# A minibinder against an acidic helix of an acetyltransferase

An aspartate near the end of a helix, with acidic neighbors on one side and a small alanine on the other, marked the center of this site. The target was a predicted acetyltransferase from Peptoniphilus ivorii, possibly a single domain of it.

Target sequence: MKFTESLPAVEAYNALRLSSGIGNAKAPAQVRRALAGSLYVISGYDGEKLVAMGRIVGDGGITYGIADVMVDRAYQGKGLGEEIVSRIDDWLDANTEGECFIMLLANAGAARFYARHGFRYVDPKMVGMLRT

Starting minibinder, 79 residues: SEDDVDRDSPAGRRIRRAISAFLKRLLKQAMELRLEGRPEAPELIDELKALLRALSSGSMPFSEVRRRAEEVERRIAAA

All structures and outcomes described here were computed predictions, not measurements.

That aspartate was the target's Asp93. From binder helix 2, Lys49 formed salt bridges with it and with Asp89 and Asp90. Along binder helix 1, Lys24, Leu27 and Lys28 surrounded target Ala94, with Leu27 also touching Asp93 and Lys24 hydrogen-bonding to the backbone of Thr96. Farther along, binder Met31 lay against target Asp90 and Trp91, binder Arg34 paired with Asp90 while resting against the like-charged Arg87, and binder Leu35 met target Glu5.

## The helix 1 face

The first variant, L27F, K28F and L35I, ranked far lower than the starting design. Binder Leu27 and Lys28 had covered target Ala94, and Leu35 had reached target Glu5, but the variant could not be placed with confidence. Two rigid phenyl rings may have been too bulky where the helices met, although the three changes were not separated.

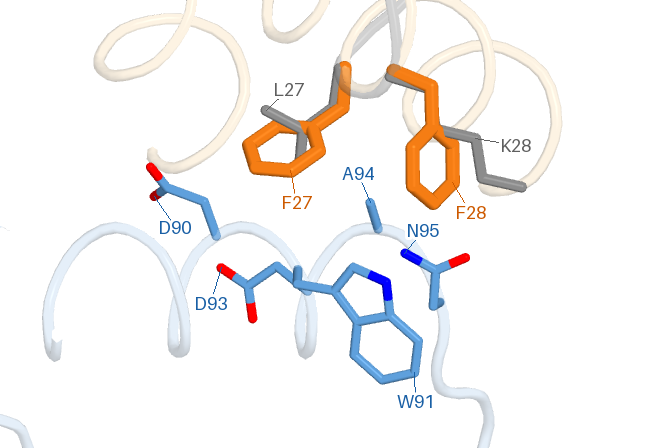
Close-up of L27F and K28F with target Asp90, Trp91, Asp93, Ala94 and Asn95, with old side chains gray, new ones orange and target residues blue. In every panel, a dashed line is a polar contact in that particular model; only those that persist from model to model count as bonds in the text.

L27A, K28R and K49H together also ranked far below the start. No reliable pose emerged. Alanine offered less surface than leucine to target Asp93 and Ala94, and histidine, short and mostly neutral, was probably a poor substitute for binder Lys49 among the aspartates.

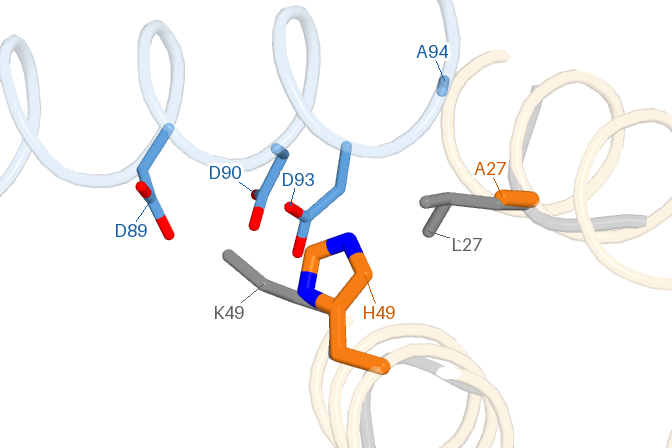
K49H and L27A beside target Asp89, Asp90, Asp93 and Ala94.

## Helix 3 and the tail

With V72I and A79V, the variant ranked higher and became the best design so far. Neither binder position, 72 in helix 3 or 79 at the chain's end, touched the target steadily before or after, so their contacts did not explain the gain. Both changes were carried forward. In this design, binder Lys24 also made a salt bridge with target Glu97.

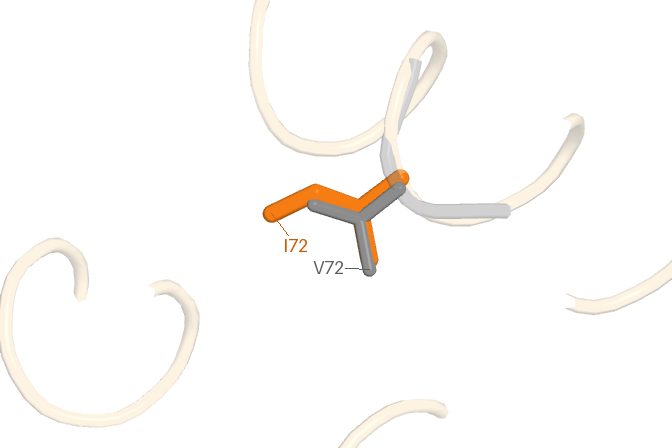
V72I, with no target residue near enough to be drawn.

## Helices 1 and 2 around the aspartates

A21R, K24R and D46G ranked far lower than the best design so far. The binder took a different pose, in which Arg24 gave up the lysine's contacts with target Ala94, Thr96 and Glu97, instead hydrogen-bonding to the backbone of Asp89 and pairing with Asp93. Binder positions 21 and 46 had no steady contact in either pose. Plausible new bonds were thus no guarantee of a better design.

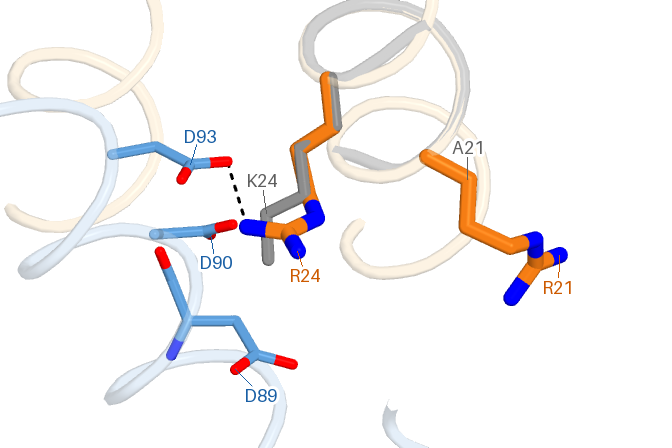
K24R and A21R with target Asp89, Asp90 and Asp93.

Combining K24P, R34K and L52V sent the ranking far lower, and the binder's position became uncertain. Proline could not reproduce the lysine's bonds to target Thor96 and Glu97 and, lacking a backbone NH, may have distorted helix 1. The other changes shortened the side chain paired with target Asp90 and one that had grazed Asp93.

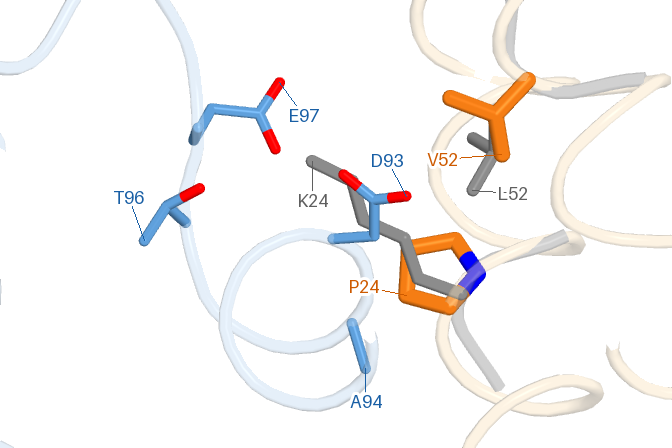
K24P and L52V near target Asp93, Ala94, Thr96 and Glu97.

The variant carrying K24Y, L27W, I45H and K49R ranked much lower. It had no dependable pose. Large rings replaced two side chains around target Ala94, which suggested crowding, and a polar histidine replaced binder Ile45 at the fringe of target Asp90. Keeping a positive charge at binder position 49 was not enough in this company.

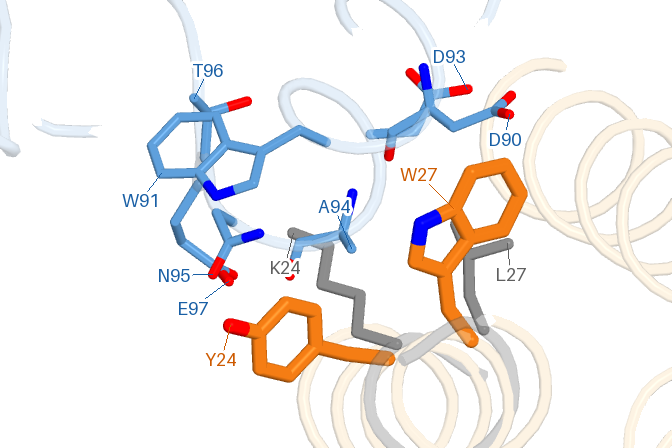
K24Y and L27W with target Asp90, Trp91 and Asp93 through Glu97.

K24R, L27I, L35I and L52Y gave a far lower rank. In an altered pose, binder Arg24 paired with target Asp90 and Asp93, Ile27 only brushed Asp93, and Ile35 lost the contact with Glu5. Binder Tyr52 lay against target Asp90, Asp93 and Ala94 and hydrogen-bonded to Asp93, which the leucine had hardly reached. That gain apparently did not offset the displacement of helix 1.

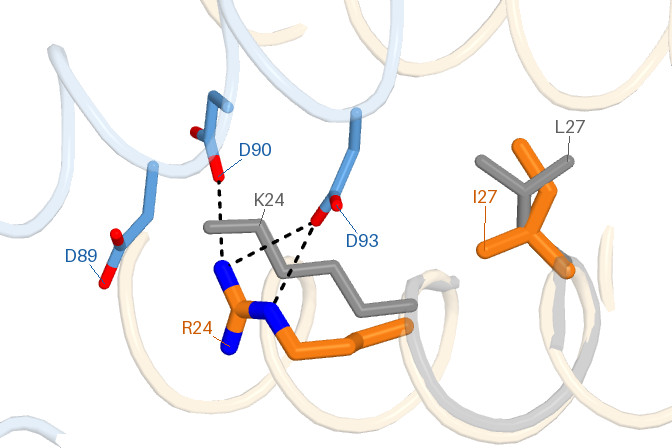
K24R and L27I beside target Asp89, Asp90 and Asp93.

Next came M31I, E32M, K49L and L52M, which ranked far lower. The prediction settled on no clear arrangement. Leucine could not make binder Lys49's salt bridges to the target aspartates, and branched isoleucine may have fitted target Asp90 and Trp91 less well than flexible methionine. Any benefit from removing binder Glu32, a negative charge near target Glu5, was hidden.

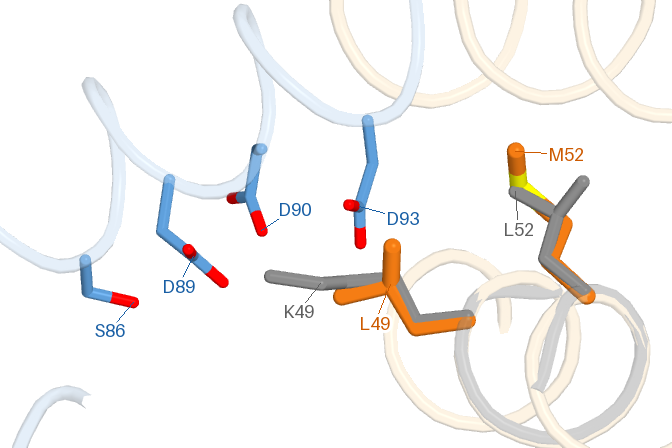
K49L and L52M with target Ser86, Asp89, Asp90 and Asp93.

A variant with K24Y, L27Y, E32N and L52Y ranked far beneath the best design so far and lacked a trustworthy pose. Tyrosines replaced both the lysine paired with target Glu97 and the leucine over target Asp93 and Ala94. Phenylalanine, tryptophan and tyrosine had now all fared poorly at binder position 27, hinting at limited room, though always alongside other changes.

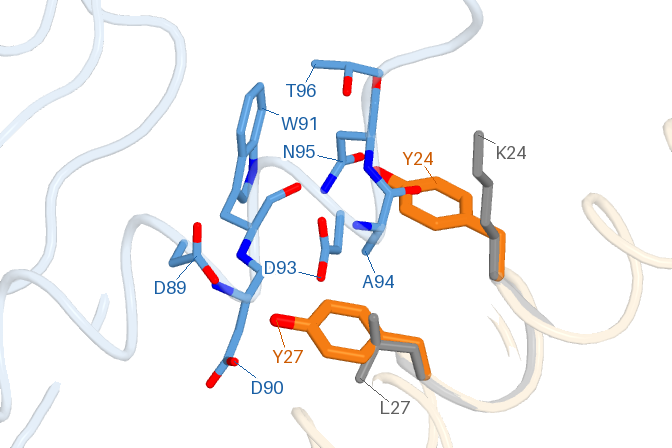
K24Y and L27Y near target Asp89, Asp90, Trp91 and Asp93 through Thr96.

## The edges near Glu97 and Glu5

K24D, R34I, L35A and L52V ranked much lower. No convincing complex was predicted. Aspartate put a negative charge where binder Lys24 had paired with target Glu97, and isoleucine removed the charge that had engaged target Asp90. Repulsion and lost salt bridges were likely contributors, as was the smaller side chain facing target Glu5.

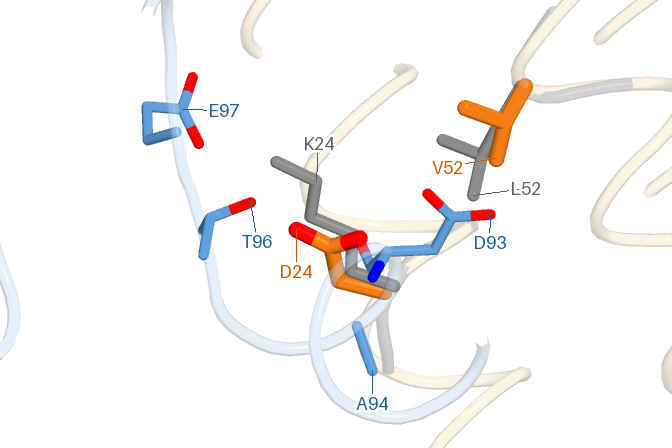
K24D and L52V with target Asp93, Ala94, Thr96 and Glu97.

P10E, K24R and E32A ranked higher, and all three were carried forward. Binder Arg24 kept the contact with target Ala94 and the salt bridge to Glu97, and now lay along Glu97, though the hydrogen bond to Thr96 was gone. Binder Ala32 made no steady contact but removed the like charge near target Glu5, while position 10 stayed out of contact. Relief of repulsion was a plausible reason for the gain. Arginine could not simply be credited, since K24R had also appeared in two much poorer variants.

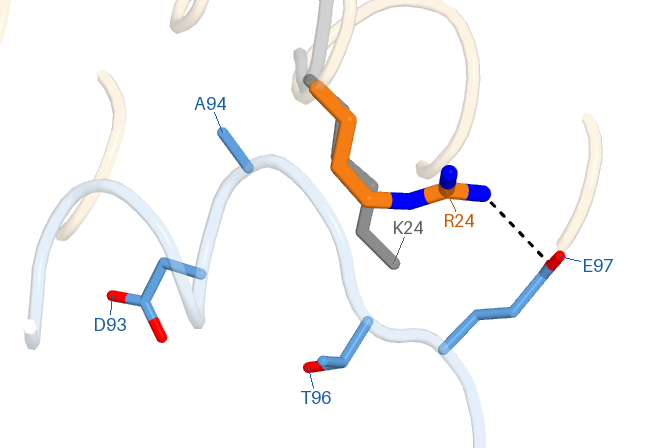
K24R beside target Asp93, Ala94, Thr96 and Glu97.

Against this new best design so far, R24D, L27I and R34N ranked far lower. The binder could no longer be placed reliably. As in the earlier aspartate variant, the charge facing target Glu97 was reversed while a partner of target Asp90 was removed, so those effects remained entangled. Isoleucine also altered the shape presented to target Asp93 and Ala94.

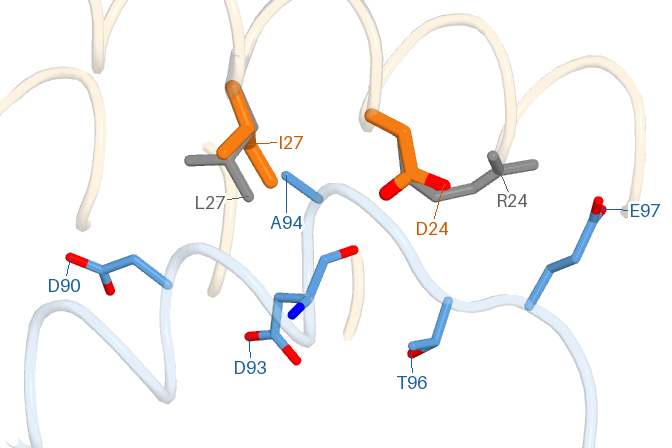
R24D and L27I with target Asp90, Asp93, Ala94, Thr96 and Glu97.

The set R14A, R17Q, R24Q and D46G ranked higher and became the best design so far. Binder Gln24 stayed against target Ala94 and exchanged the Glu97 salt bridge for hydrogen bonds to the backbones of Asp93 and Thr96. An amide suits the end of a helix, where backbone carbonyls often lack partners, and this may have helped. Binder Gln17 now brushed target Glu97, positions 14 and 46 remained out of contact, and Lys49 lost its packing against target Asp90 but kept the salt bridge. No single change was isolated, but position 24 evidently did not require a positive charge.

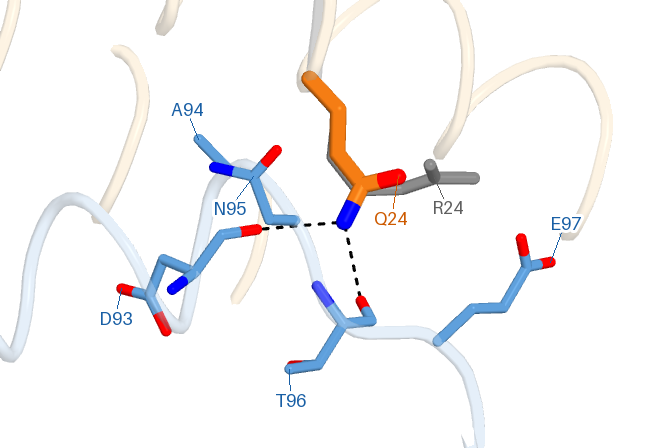
R24Q with target Asp93, Ala94, Asn95, Thr96 and Glu97.

## The central contacts and their rim

Q24I, K28R, R34S and K49S produced a far lower ranking and no well-defined pose. Isoleucine's side chain could not hydrogen-bond to the target backbone, and the serines removed the salt bridges from binder positions 34 and 49. The target's aspartate cluster was probably left without adequate partners.

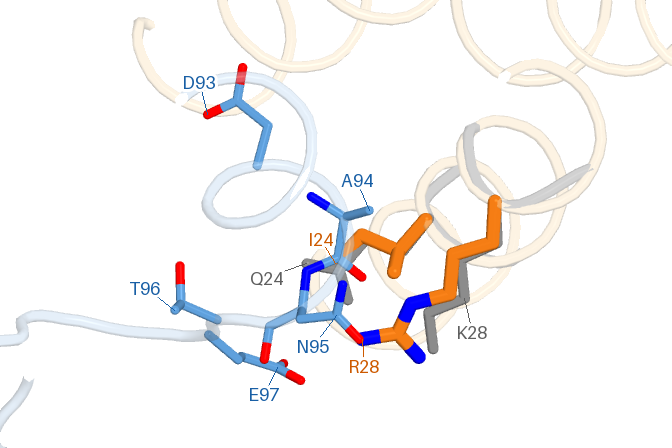
Q24I and K28R near target Asp93 through Glu97.

With Q24K, K28P, R34H and I45M, the design ranked much lower. The pose shifted, and binder Lys24 paired with target Asp90 and Asp93, leaving Ala94 and Thr96 behind. Binder Pro28, His34 and Met45 made no lasting contact. Lysine at position 24 had been compatible with the original pose, so the mid-helix proline and the loss of Arg34 were likelier causes.

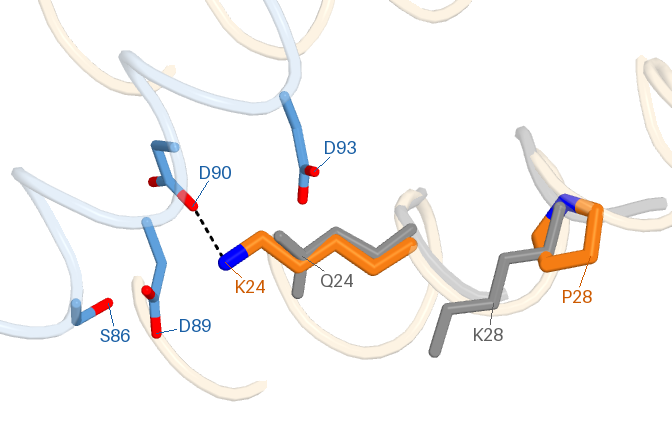
Q24K and K28P with target Ser86, Asp89, Asp90 and Asp93.

The pair L27Q and L35F ranked far lower, leaving the binder's placement in doubt. Glutamine made the contact over target Asp93 and Ala94 polar, while phenylalanine enlarged the side chain that had rested on target Glu5. Either change could have been responsible.

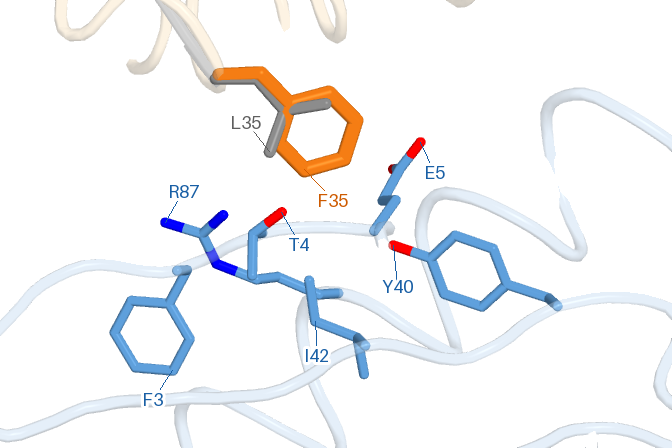
L35F among target Phe3, Thr4, Glu5, Tyr40, Ile42 and Arg87.

Q17K, I45W and L52F likewise ranked far lower, without a credible pose. Binder Gln17 and Ile45 had only skimmed target Glu97 and Asp90, respectively, and Leu52 by now rested against target Asp93. A light contact need not mean spare room, and the two rings on helix 2 may have crowded the interface or the binder's own core.

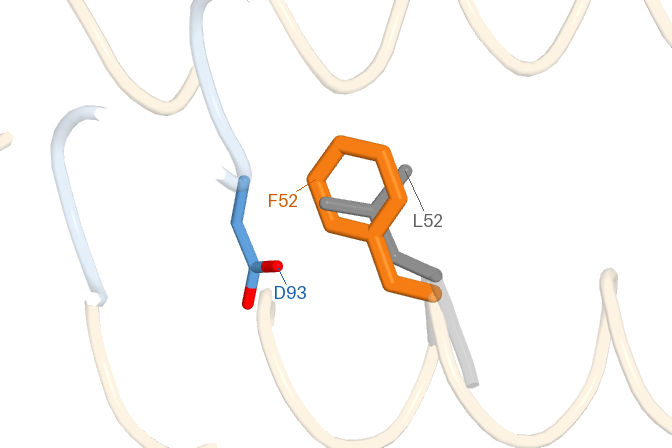
L52F beside target Asp93.

L27N, R34I and K49Q ranked far below the best design so far. Again the pose was unresolved. Asparagine replaced the leucine over target Asp93 and Ala94, and both binder charges paired with target Asp90 disappeared. Glutamine could offer hydrogen bonds at position 49, but not lysine's charge attraction to the aspartates.

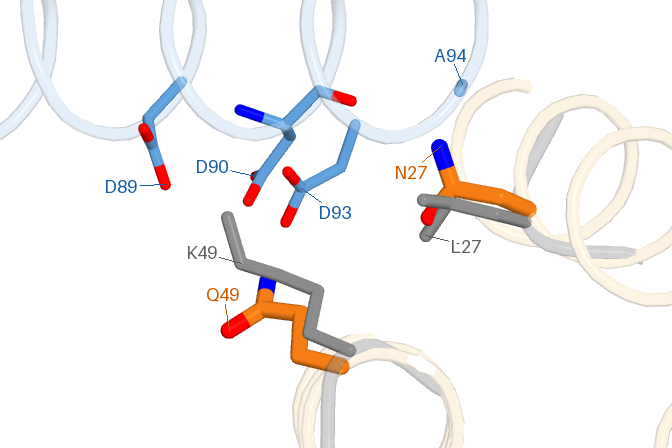
K49Q and L27N with target Asp89, Asp90, Asp93 and Ala94.

## The whole interface

The overall best design carried P10E, R14A, R17Q, K24Q, E32A, D46G, V72I and A79V. It ranked far higher than the start, and its interface was predicted with confidence.

Final sequence: SEDDVDRDSEAGRAIRQAISAFLQRLLKQAMALRLEGRPEAPELIGELKALLRALSSGSMPFSEVRRRAEEIERRIAAV

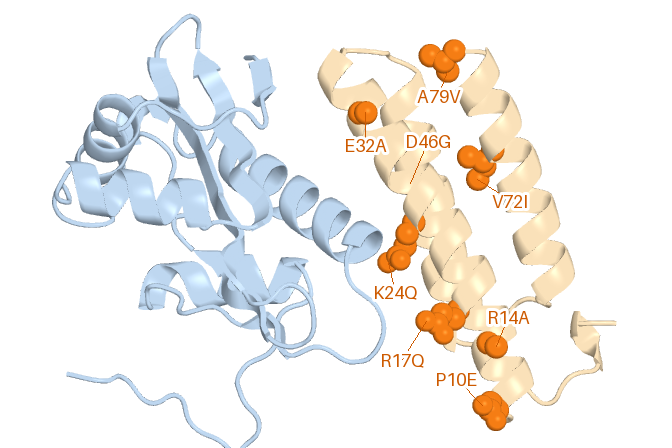
The whole final complex, with the target pale blue, the binder pale orange and side chains that differ from the start as orange spheres.

The predictions favored a binder that met the target's Asp89, Asp90 and Asp93 with long positive side chains, Lys49 and Arg34. Beside these they favored medium-sized nonpolar residues: binder Leu27 over target Asp93 and Ala94, Met31 on Asp90 and Trp91, Leu35 on Glu5 and Leu52 on Asp93, with Lys28 helping to cover Ala94. Binder position 24 suited a long hydrogen-bond donor. Lysine and arginine could serve, and the best design used glutamine to reach the target backbone. A small neutral residue at binder position 32 avoided a like charge near target Glu5.

The predictions disfavored variants with aromatic rings at the interface, proline within helix 1, aspartate at position 24, any tested replacement of Leu27, or loss of the positive charges at 34 and 49. Because every variant combined changes, these preferences were patterns across variants, not isolated effects of single residues.